Refining a minibinder against a Pasteurellaceae DUF1439 protein

Target, a DUF1439 domain-containing protein or one domain of it: MKLLHKLSLLLLIIFPMTTQASPLSISEQEINQYLATRLAEKVPLQDSLGVPGLFQLDYKLSDLYTKVGQTDEKVVDISGIIDSLLQIKGKEYQVKLNINMDTLPFYDMEKGALFLKNVRLKNWNATPEKYQNELQVFLPIIANSLTNILNSHPVYTLDERKTKESLVKKFGKHIIVEKGHIHLETNIF

Starting binder, 66 residues: SFERFYQYVQRFLEAAERNGNPEDADLARRLLRIMEKEMRGEELSDEELIGFFPLGARILEIVKQQ

Predicted complex (target, then binder):
């Protein structure tokens, strides 16, 4: 019966592969939660700004979305939508920015910490499209703000009080970016 | 005030031209054209009303980062 031989081979393949597993793996869901938290600390994700009788701006960041390792570039893709309502001079404007950026995962061996570096604007659009030239002016502000947040706060810092993480910090060499997660690779594991 | 911000943007344009920064100078010229129309009492277009805040914010951010 060939089924038992195929199952035995799969078990041997699976078990040896687990001895090489990274001791630290960060999912794209954990990175997305990290980003939502850090953005909220710096800027309200939804707010109303204005001067009575002159203007009012209501904005909301929605659809914050993160994907890891979707291409051979081994990047983290970050997407978001900024919905805004501007009321000025008796007129009302509904505008939306859809923004797609990426960053490069970077492991700092000295700090035992994973960072996201090198923010790049990949794609964007404005709705309505006729305001694209006016809204394009915001994009460097958004990219620079994200860059400053990411440089200031690692995604994860190894906890040397935990035996496994102390070994990872001591012997960790480089990161592996796979679809949906990031691993830290070490010679010992 | 509007007038003080207008003078601020004029000085920003002068610095951008002196430093040979055409992108910064373009931002300032675009904003000044909008502000000058408002000062003349001319009606602003939808694009001009929407563009005022992004242009102002961008210039203030550039100054802050220097």
């Amino acid at each position: 019966m060939k089924l038992l031989h195929k199952l035995s081979l799969l078990l041997l393949i699976i078990f040896p592969m687990t001895t090489q597993a990274s001791p630290l793996s960060i999912s794209e869901q954990e990175i997305n939660q990290y980003l939502a938290t850090r953005l909220a600390e710096k800027v309200p994700l939804q707010d109303s700004l204005g001067v009575p009788g002159l203007f009012q701006l209501d904005y909301k960041l929605s659809d914050l979305y993160t994907k890891v390792g979707q291409t051979d570039e081994k990047v983290v893709d970050i997407s978001g939508i900024i919905d805004s309502l501007l009321q000025i001079k008796g007129k009302e404007y509904q505008v939306k920015l859809n923004i797609n950026m990426d960053t490069l995962p970077f492991y700092d061996m000295e700090k035992g910490a994973l960072f996201l570096k090198n923010v790049r604007l990949k794609n964007w659009n404005a709705t309505p499209e006729k305001y694209q030239n006016e809204l394009q002016v915001f994009l460097p502000i958004i990219a620079n703000s994200l860059t400053n947040i990411l440089n200031s706060h690692p995604v994860y810092t190894l906890d040397e009080r935990k035996t496994k993480e102390s070994l990872v910090k001591k012997f960790g060499k480089h990161i592996i970016v796979e679809k949906g997660h990031i691993h830290l690779e070490t010679n010992i594991f | 005030s509007f007038e003080r911000f207008y003078q601020y943007v004029q000085r920003f344009l002068e610095a951008a031209e002196r430093n040979g920064n055409p992108e910064d100078a373009d931002l300032a010229r675009r904003l000044l054209r909008i502000m000058e129309k408002e000062m003349r009492g001319e009606e602003l277009s939808d694009e001009e009303l929407i563009g005022f805040f992004p242009l102002g914010a961008r210039i203030l951010e550039i100054v802050k980062q220097q």

The site is largely hydrophobic, with F55, L86, I88 and Y93 on the target's strands, V137, F138 and I141 on a helix, and Y131 in a loop. Its charged residues include K89 and E134. The starting binder meets it mainly through helix 3, with help from helix 2. All structures and binding changes here come from a computational model assessing predicted interfaces, and none is measured.

Variant 1. L44E with D46E is predicted to be strongly unfavorable. In a binder loop, L44 only grazes target K91, whereas E44 forms a salt bridge with target K89. On helix 3, the longer E46 pairs with target K130 and moves its hydrogen bond from target Y93 to Y131. Binder L49 and F53 lose touch with target K89 and L86, respectively, so the new charge pairs may come at the expense of fit.

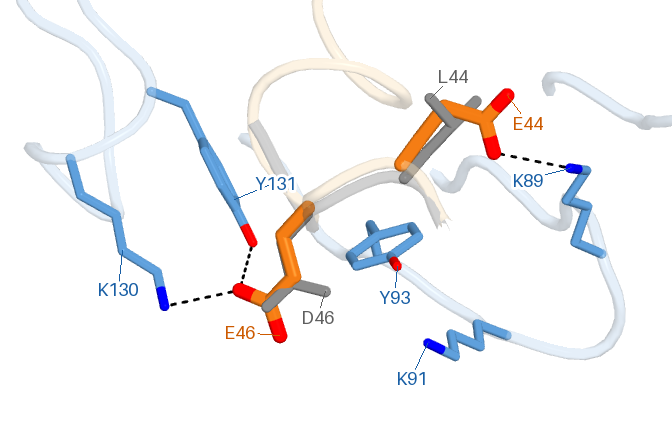
D46E and L44E near target K89, Y93, K130 and Y131, with old side chains gray, new ones orange and target residues blue. Dashes in these pictures mark polar contacts in a single prediction; only those that persist from model to model count as bonds in the text.

Variant 2. With E38D and E47D, the binder is predicted to be much looser than the running best. Binder E38, on helix 2, forms a salt bridge with target K89, while E47, on helix 3, rests against target Y131 and E134. The variant cannot be placed reliably. Aspartate keeps the charge but is one carbon shorter, so reach may matter at either position.

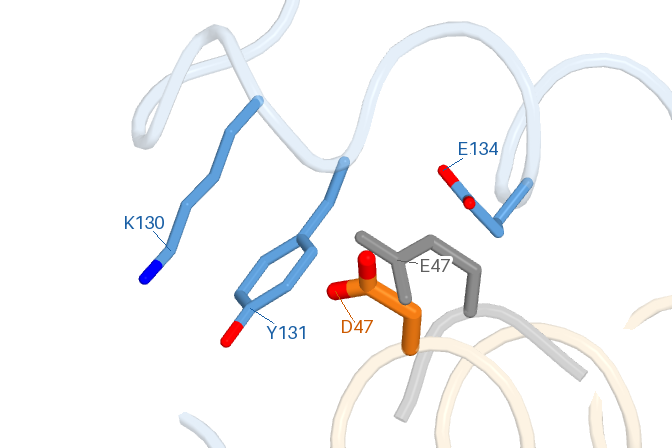
E47D beside target K130, Y131 and E134.

Variant 3. As a result of R30K and L44V, predicted affinity decreases sharply. Binder R30, on helix 2, brushes target N133 and V137, and L44 brushes target K91. Neither smaller replacement keeps a consistent contact, and binder L27 loses target V137. These peripheral residues may help to seat their neighbors.

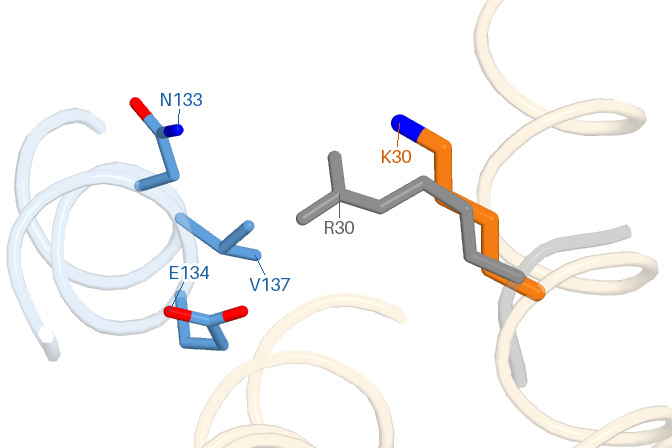
R30K near target N133, E134 and V137.

Variant 4. For G51K, the computed strength of binding shrinks greatly. Binder G51, on helix 3, lies just within reach of target E134. Lysine might seem a natural partner for that acid, but no dependable binding arrangement emerges. A long side chain may crowd a spot where glycine allows close approach.

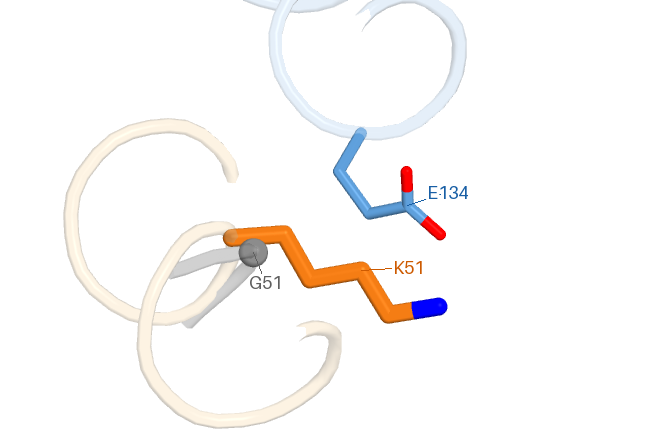
G51K beside target E134.

Variant 5. L27Y is predicted to be favorable, and it becomes the running best. This helix 2 position lies against target V137 both before and after the replacement. The broad ring may cover the valine better, although the unchanged partner leaves the gain unexplained.

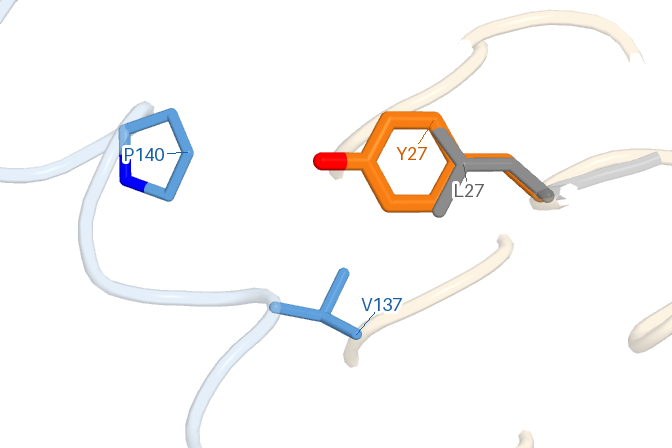
L27Y near target V137 and P140.

Variant 6. With G51K and Q65L, the modelled binder is much looser than the running best. This time K51 lies against target E134, while L65, at the end of helix 3, gives up the glutamine's faint contacts with target N144 and N148. Binder F2 and F5 reach the target's strands, but binder E47 loses target Y131 and binder R58 loses target V137 and P140. Together with variant 4, this argues against lysine at 51.

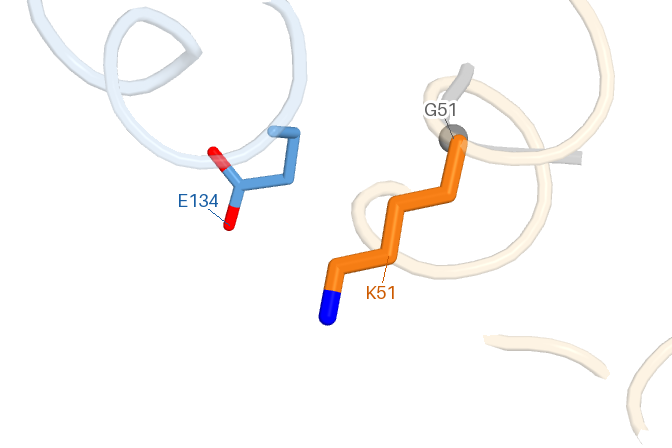
G51K next to target E134.

Variant 7. As a result of D46E and E61D, expected affinity falls steeply. Binder E46 again trades the hydrogen bond to target Y93 for one to Y131 and a salt bridge with K130, and neighboring E47 loses target Y131. Farther along helix 3, D61 keeps the contact with target I141. Both variants containing D46E fare badly, which casts suspicion on it, though neither isolates it.

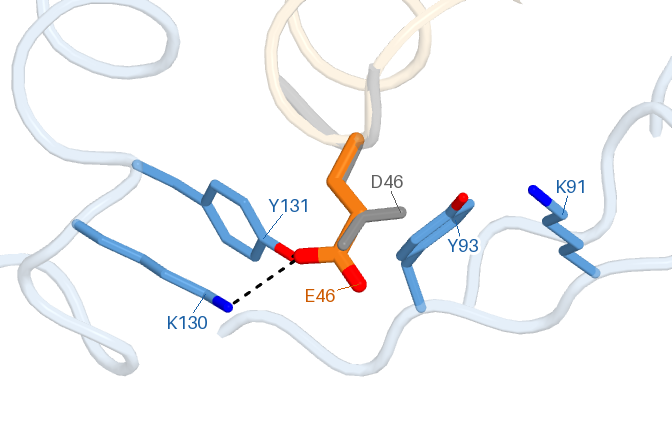
D46E among target K91, Y93, K130 and Y131.

Variant 8. For R30Y with F53Y, the predicted strength of binding drops greatly. In the running best, binder R30 skims target N133 and V137, and binder F53, on helix 3, sits among target F55, L57 and F138. The variant has no trustworthy placement. A hydroxyl could be costly in that nonpolar patch, but the ring at 30 may equally be responsible.

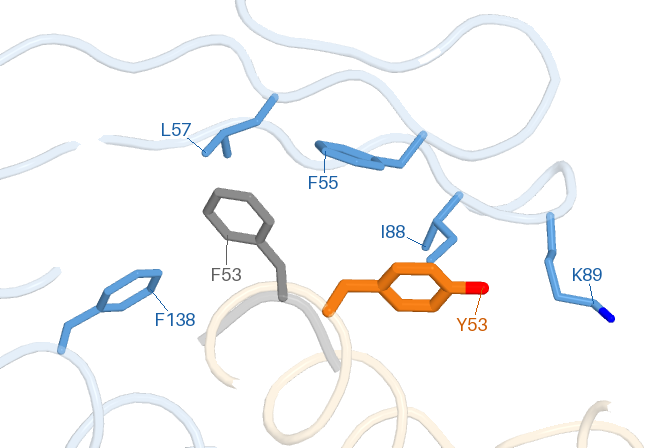
F53Y laid onto the earlier design's pose, near target F55, L57, I88 and F138.

Variant 9. E47R with I50N is computed to be strongly unfavorable. Binder E47 lies against target Y131 and E134, and binder I50 against target Y93, Y131 and L135. Again the complex cannot be modelled with confidence. One replacement reverses a charge and the other puts a polar amide in hydrophobic surroundings, and either could unsettle the start of helix 3.

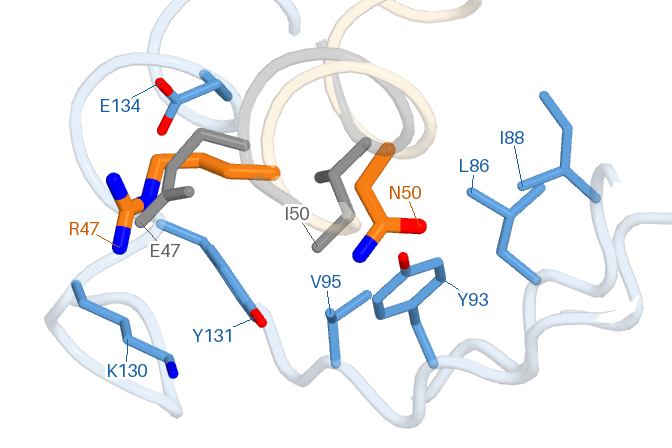
I50N and E47R laid onto the earlier design's pose, near target Y93, Y131 and E134.

Variant 10. With R30H, the binder is expected to be far looser than the running best. Histidine exchanges arginine's light touch on target N133 and V137 for a hydrogen bond to target E134, and the binder settles differently. Binder F5, E23 and Y27 gain partners, but E47, F53 and L55 lose target E134, F55 and V137, respectively. The new bond apparently cannot make up for disturbing helix 3.

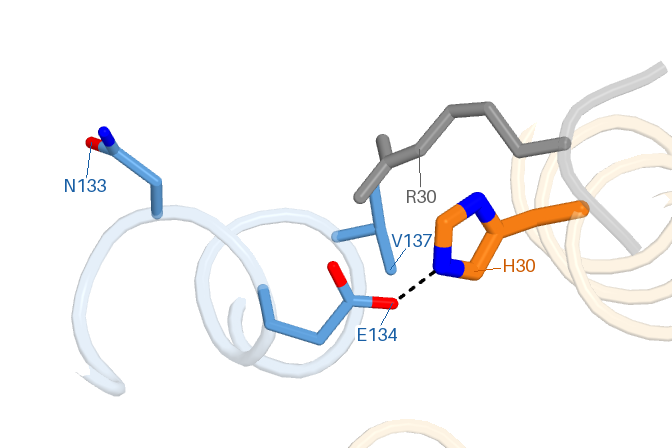
R30H near target N133, E134 and V137.

Variant 11. After A57L, predicted affinity holds about level, so the running best keeps its alanine. Binder A57, on helix 3, grazes target I141, and leucine only grazes target F138 and I141. In this arrangement, the added hydrophobic bulk seems to find little to grip.

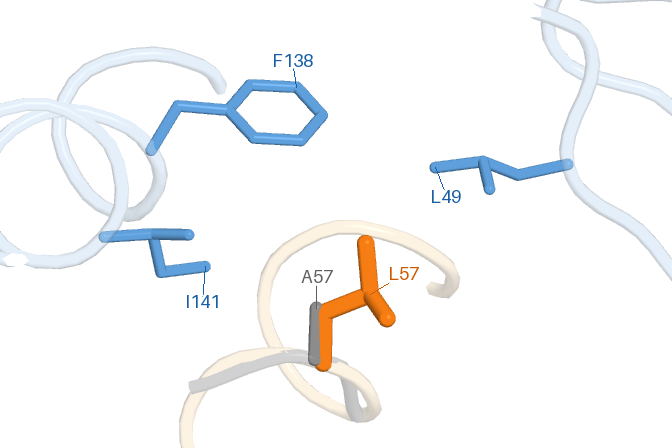
A57L near target L49, F138 and I141.

Variant 12. For Y27L with P54L, the modelled strength of binding shrinks markedly. Binder position 27 still touches target V137 but gives up the tyrosine favored earlier. On helix 3, P54 rests on target V137 and F138, whereas leucine meets E134, L135 and F138. Binder L49 also swaps target I88 for K91. The reversal probably accounts for part of the loss, and the compact proline may fit better than leucine.

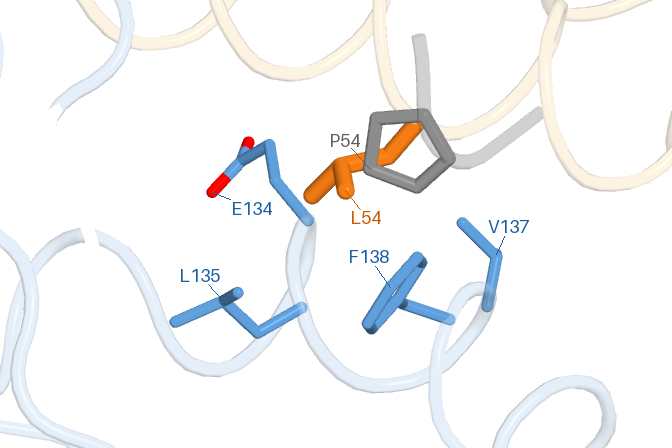
P54L among target E134, L135, V137 and F138.

Variant 13. F53A is predicted to be favorable and joins L27Y in the running best. The binder's ring had touched target F55, L57 and F138, while alanine touches target L86. Helix 1 now engages, with binder F2 against target L54 and binder F5 against target V51 and L54. Removing bulk plausibly lets the binder settle closer to the strands, so even a well-surrounded residue can be too large.

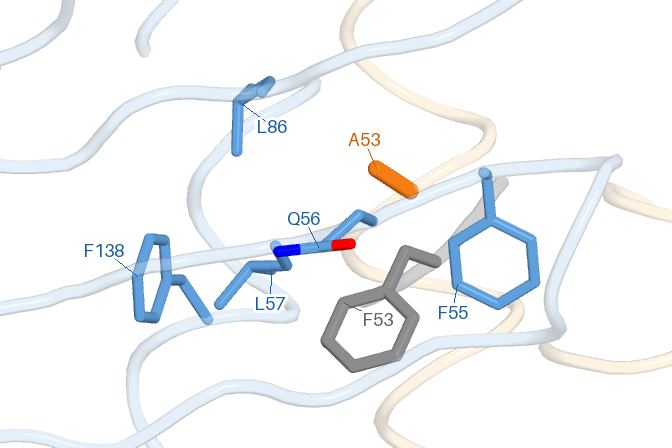
F53A near target F55, L57, L86 and F138.

Variant 14. With L49Q, the binder is predicted to be much looser than the running best. Binder L49, on helix 3, nestles among target I88, K89, K91 and Y93, and glutamine retains only Y93. Binder A53 picks up target F55 and I88, without rescuing the variant. This site, lined partly by lysines whose stems are nonpolar, appears to prefer a hydrocarbon side chain to an amide.

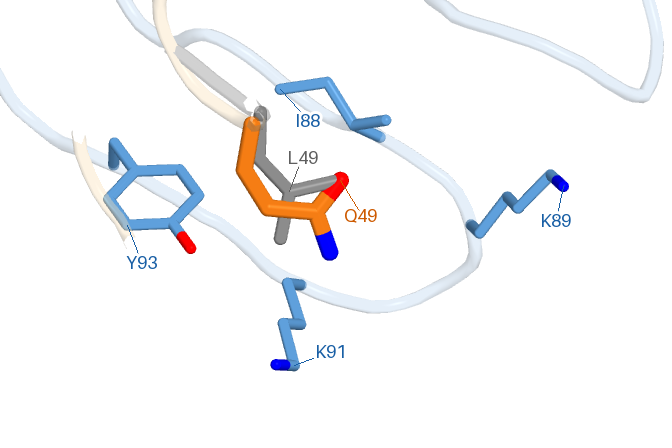
L49Q among target I88, K89, K91 and Y93.

Variant 15. As a result of L49I and I50V, computed affinity decreases sharply. Binder I49 keeps target I88 and Y93 but misses K89 and K91. The shorter binder V50 keeps target L86, Y93 and Y131 but misses L135. Among other changes, binder E38 no longer leans on target K89. Both replacements are hydrophobic, which suggests that shape and reach also count in this pair.

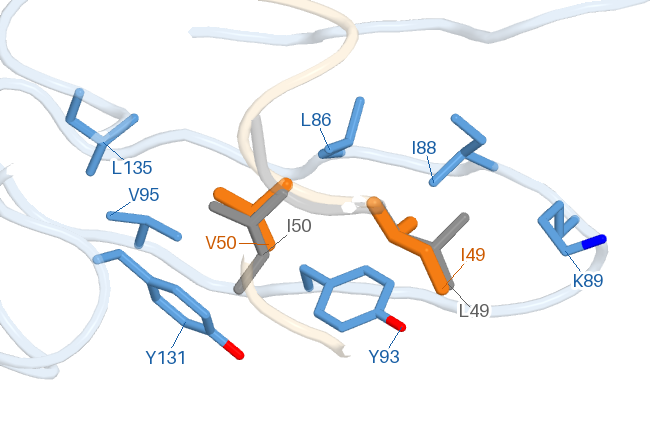
I50V and L49I near target L86, I88, K89, Y93, Y131 and L135.

Variant 16. For G56S with A57L, the predicted strength of binding grows, and both are carried forward. On helix 3, serine turns glycine's marginal contact with target F55 into a firm one. Binder position 57, whose alanine by now touches target L49 and L57, meets target L49 and F55 as leucine. Binder A53 also reaches target F55, while F5 leaves it and P54 and L60 lose contacts. Closer enclosure of that ring may explain the gain. A57L was neutral before F53A, so the benefit could come from serine, the changed setting or the combination.

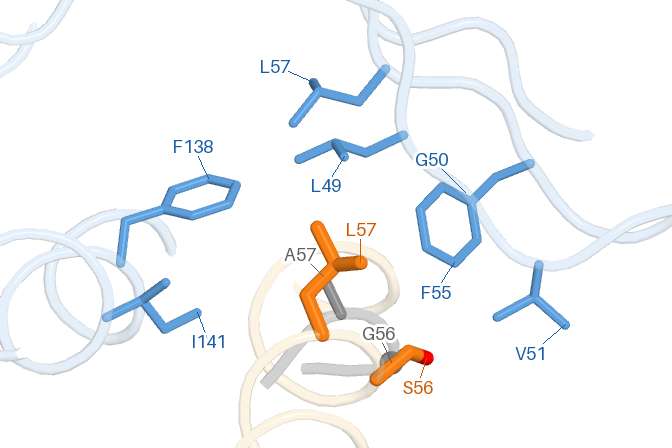
A57L and G56S near target L49, F55, L57 and F138.

Variant 17. F5Y has essentially no predicted effect and is not kept. On helix 1, binder F5 touches target V51 and L54, and tyrosine retains only L54. The position seems to tolerate a hydroxyl without profiting from it.

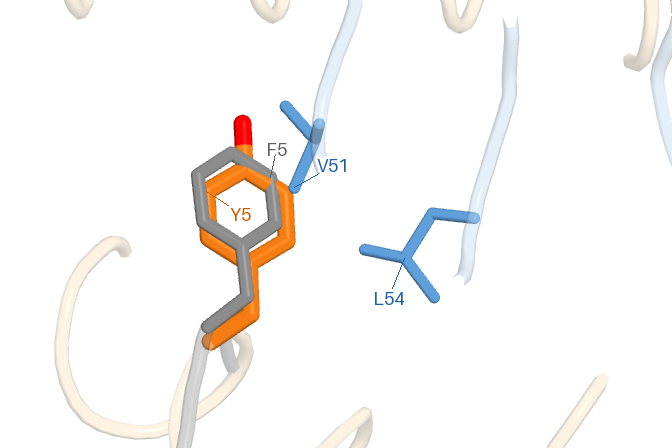
F5Y beside target V51 and L54.

Variant 18. With L57F, the modelled binder is looser than the running best. The ring keeps leucine's contacts with target L49 and F55 and adds target G50, L57 and F138. However, binder F5 loses target V51 and binder R58 loses target P140. The extra bulk may gain local contact by prying other parts of the interface away.

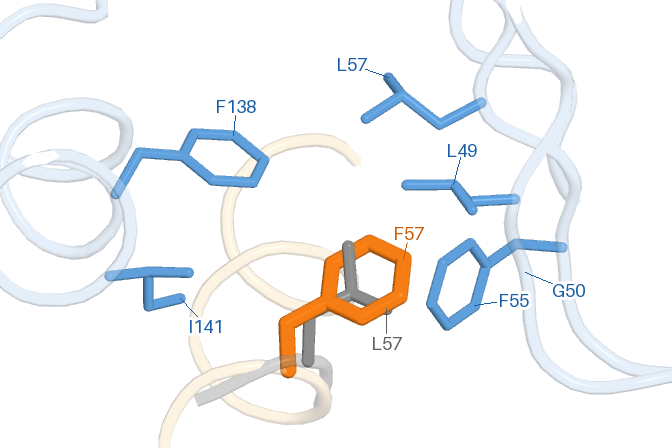
L57F among target L49, G50, F55, L57 and F138.

The best design overall is variant 16, carrying L27Y, F53A, G56S and A57L. It is predicted to bind far better than the start, and its interface is modelled with confidence.

Final binder: SFERFYQYVQRFLEAAERNGNPEDADYARRLLRIMEKEMRGEELSDEELIGFAPLSLRILEIVKQQ

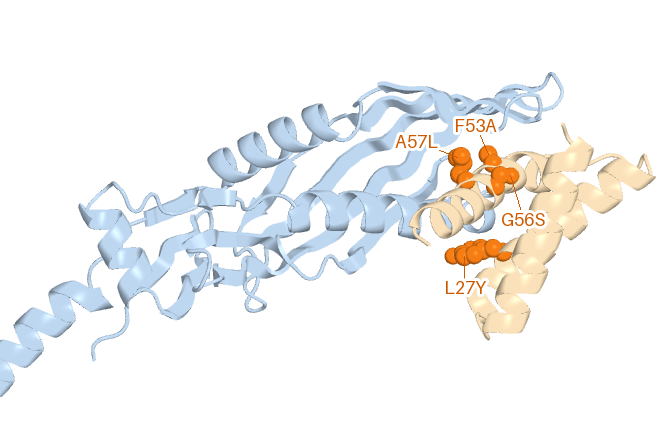
The whole final complex, with the target pale blue, the binder pale orange and side chains that differ from the start as orange spheres.

For this target, the predictions favor a closely fitted, mostly hydrophobic helix 3. Binder position 49 prefers leucine against target I88, K89, K91 and Y93, with isoleucine at 50 reaching target Y93, Y131 and L135. A small alanine suits 53, while binder F52, S56 and L57 gather around target F55. Binder P54, L55, R58, E61 and a tyrosine at 27 cover the target helix from V137 to I141, and aromatic residues at binder 2 and 5 meet target L54.

At the edges, the predictions favor keeping binder R30 and G51, along with E38 for its salt bridge to target K89, D46 for its hydrogen bond to target Y93, and E47 against target Y131, although these acids were changed only in pairs of replacements. They disfavor glutamine at binder 49, lysine at 51, histidine at 30 and phenylalanine at 53 or 57. An extra salt bridge, hydrogen bond or ring seems a poor trade when it disturbs the rest of the fit.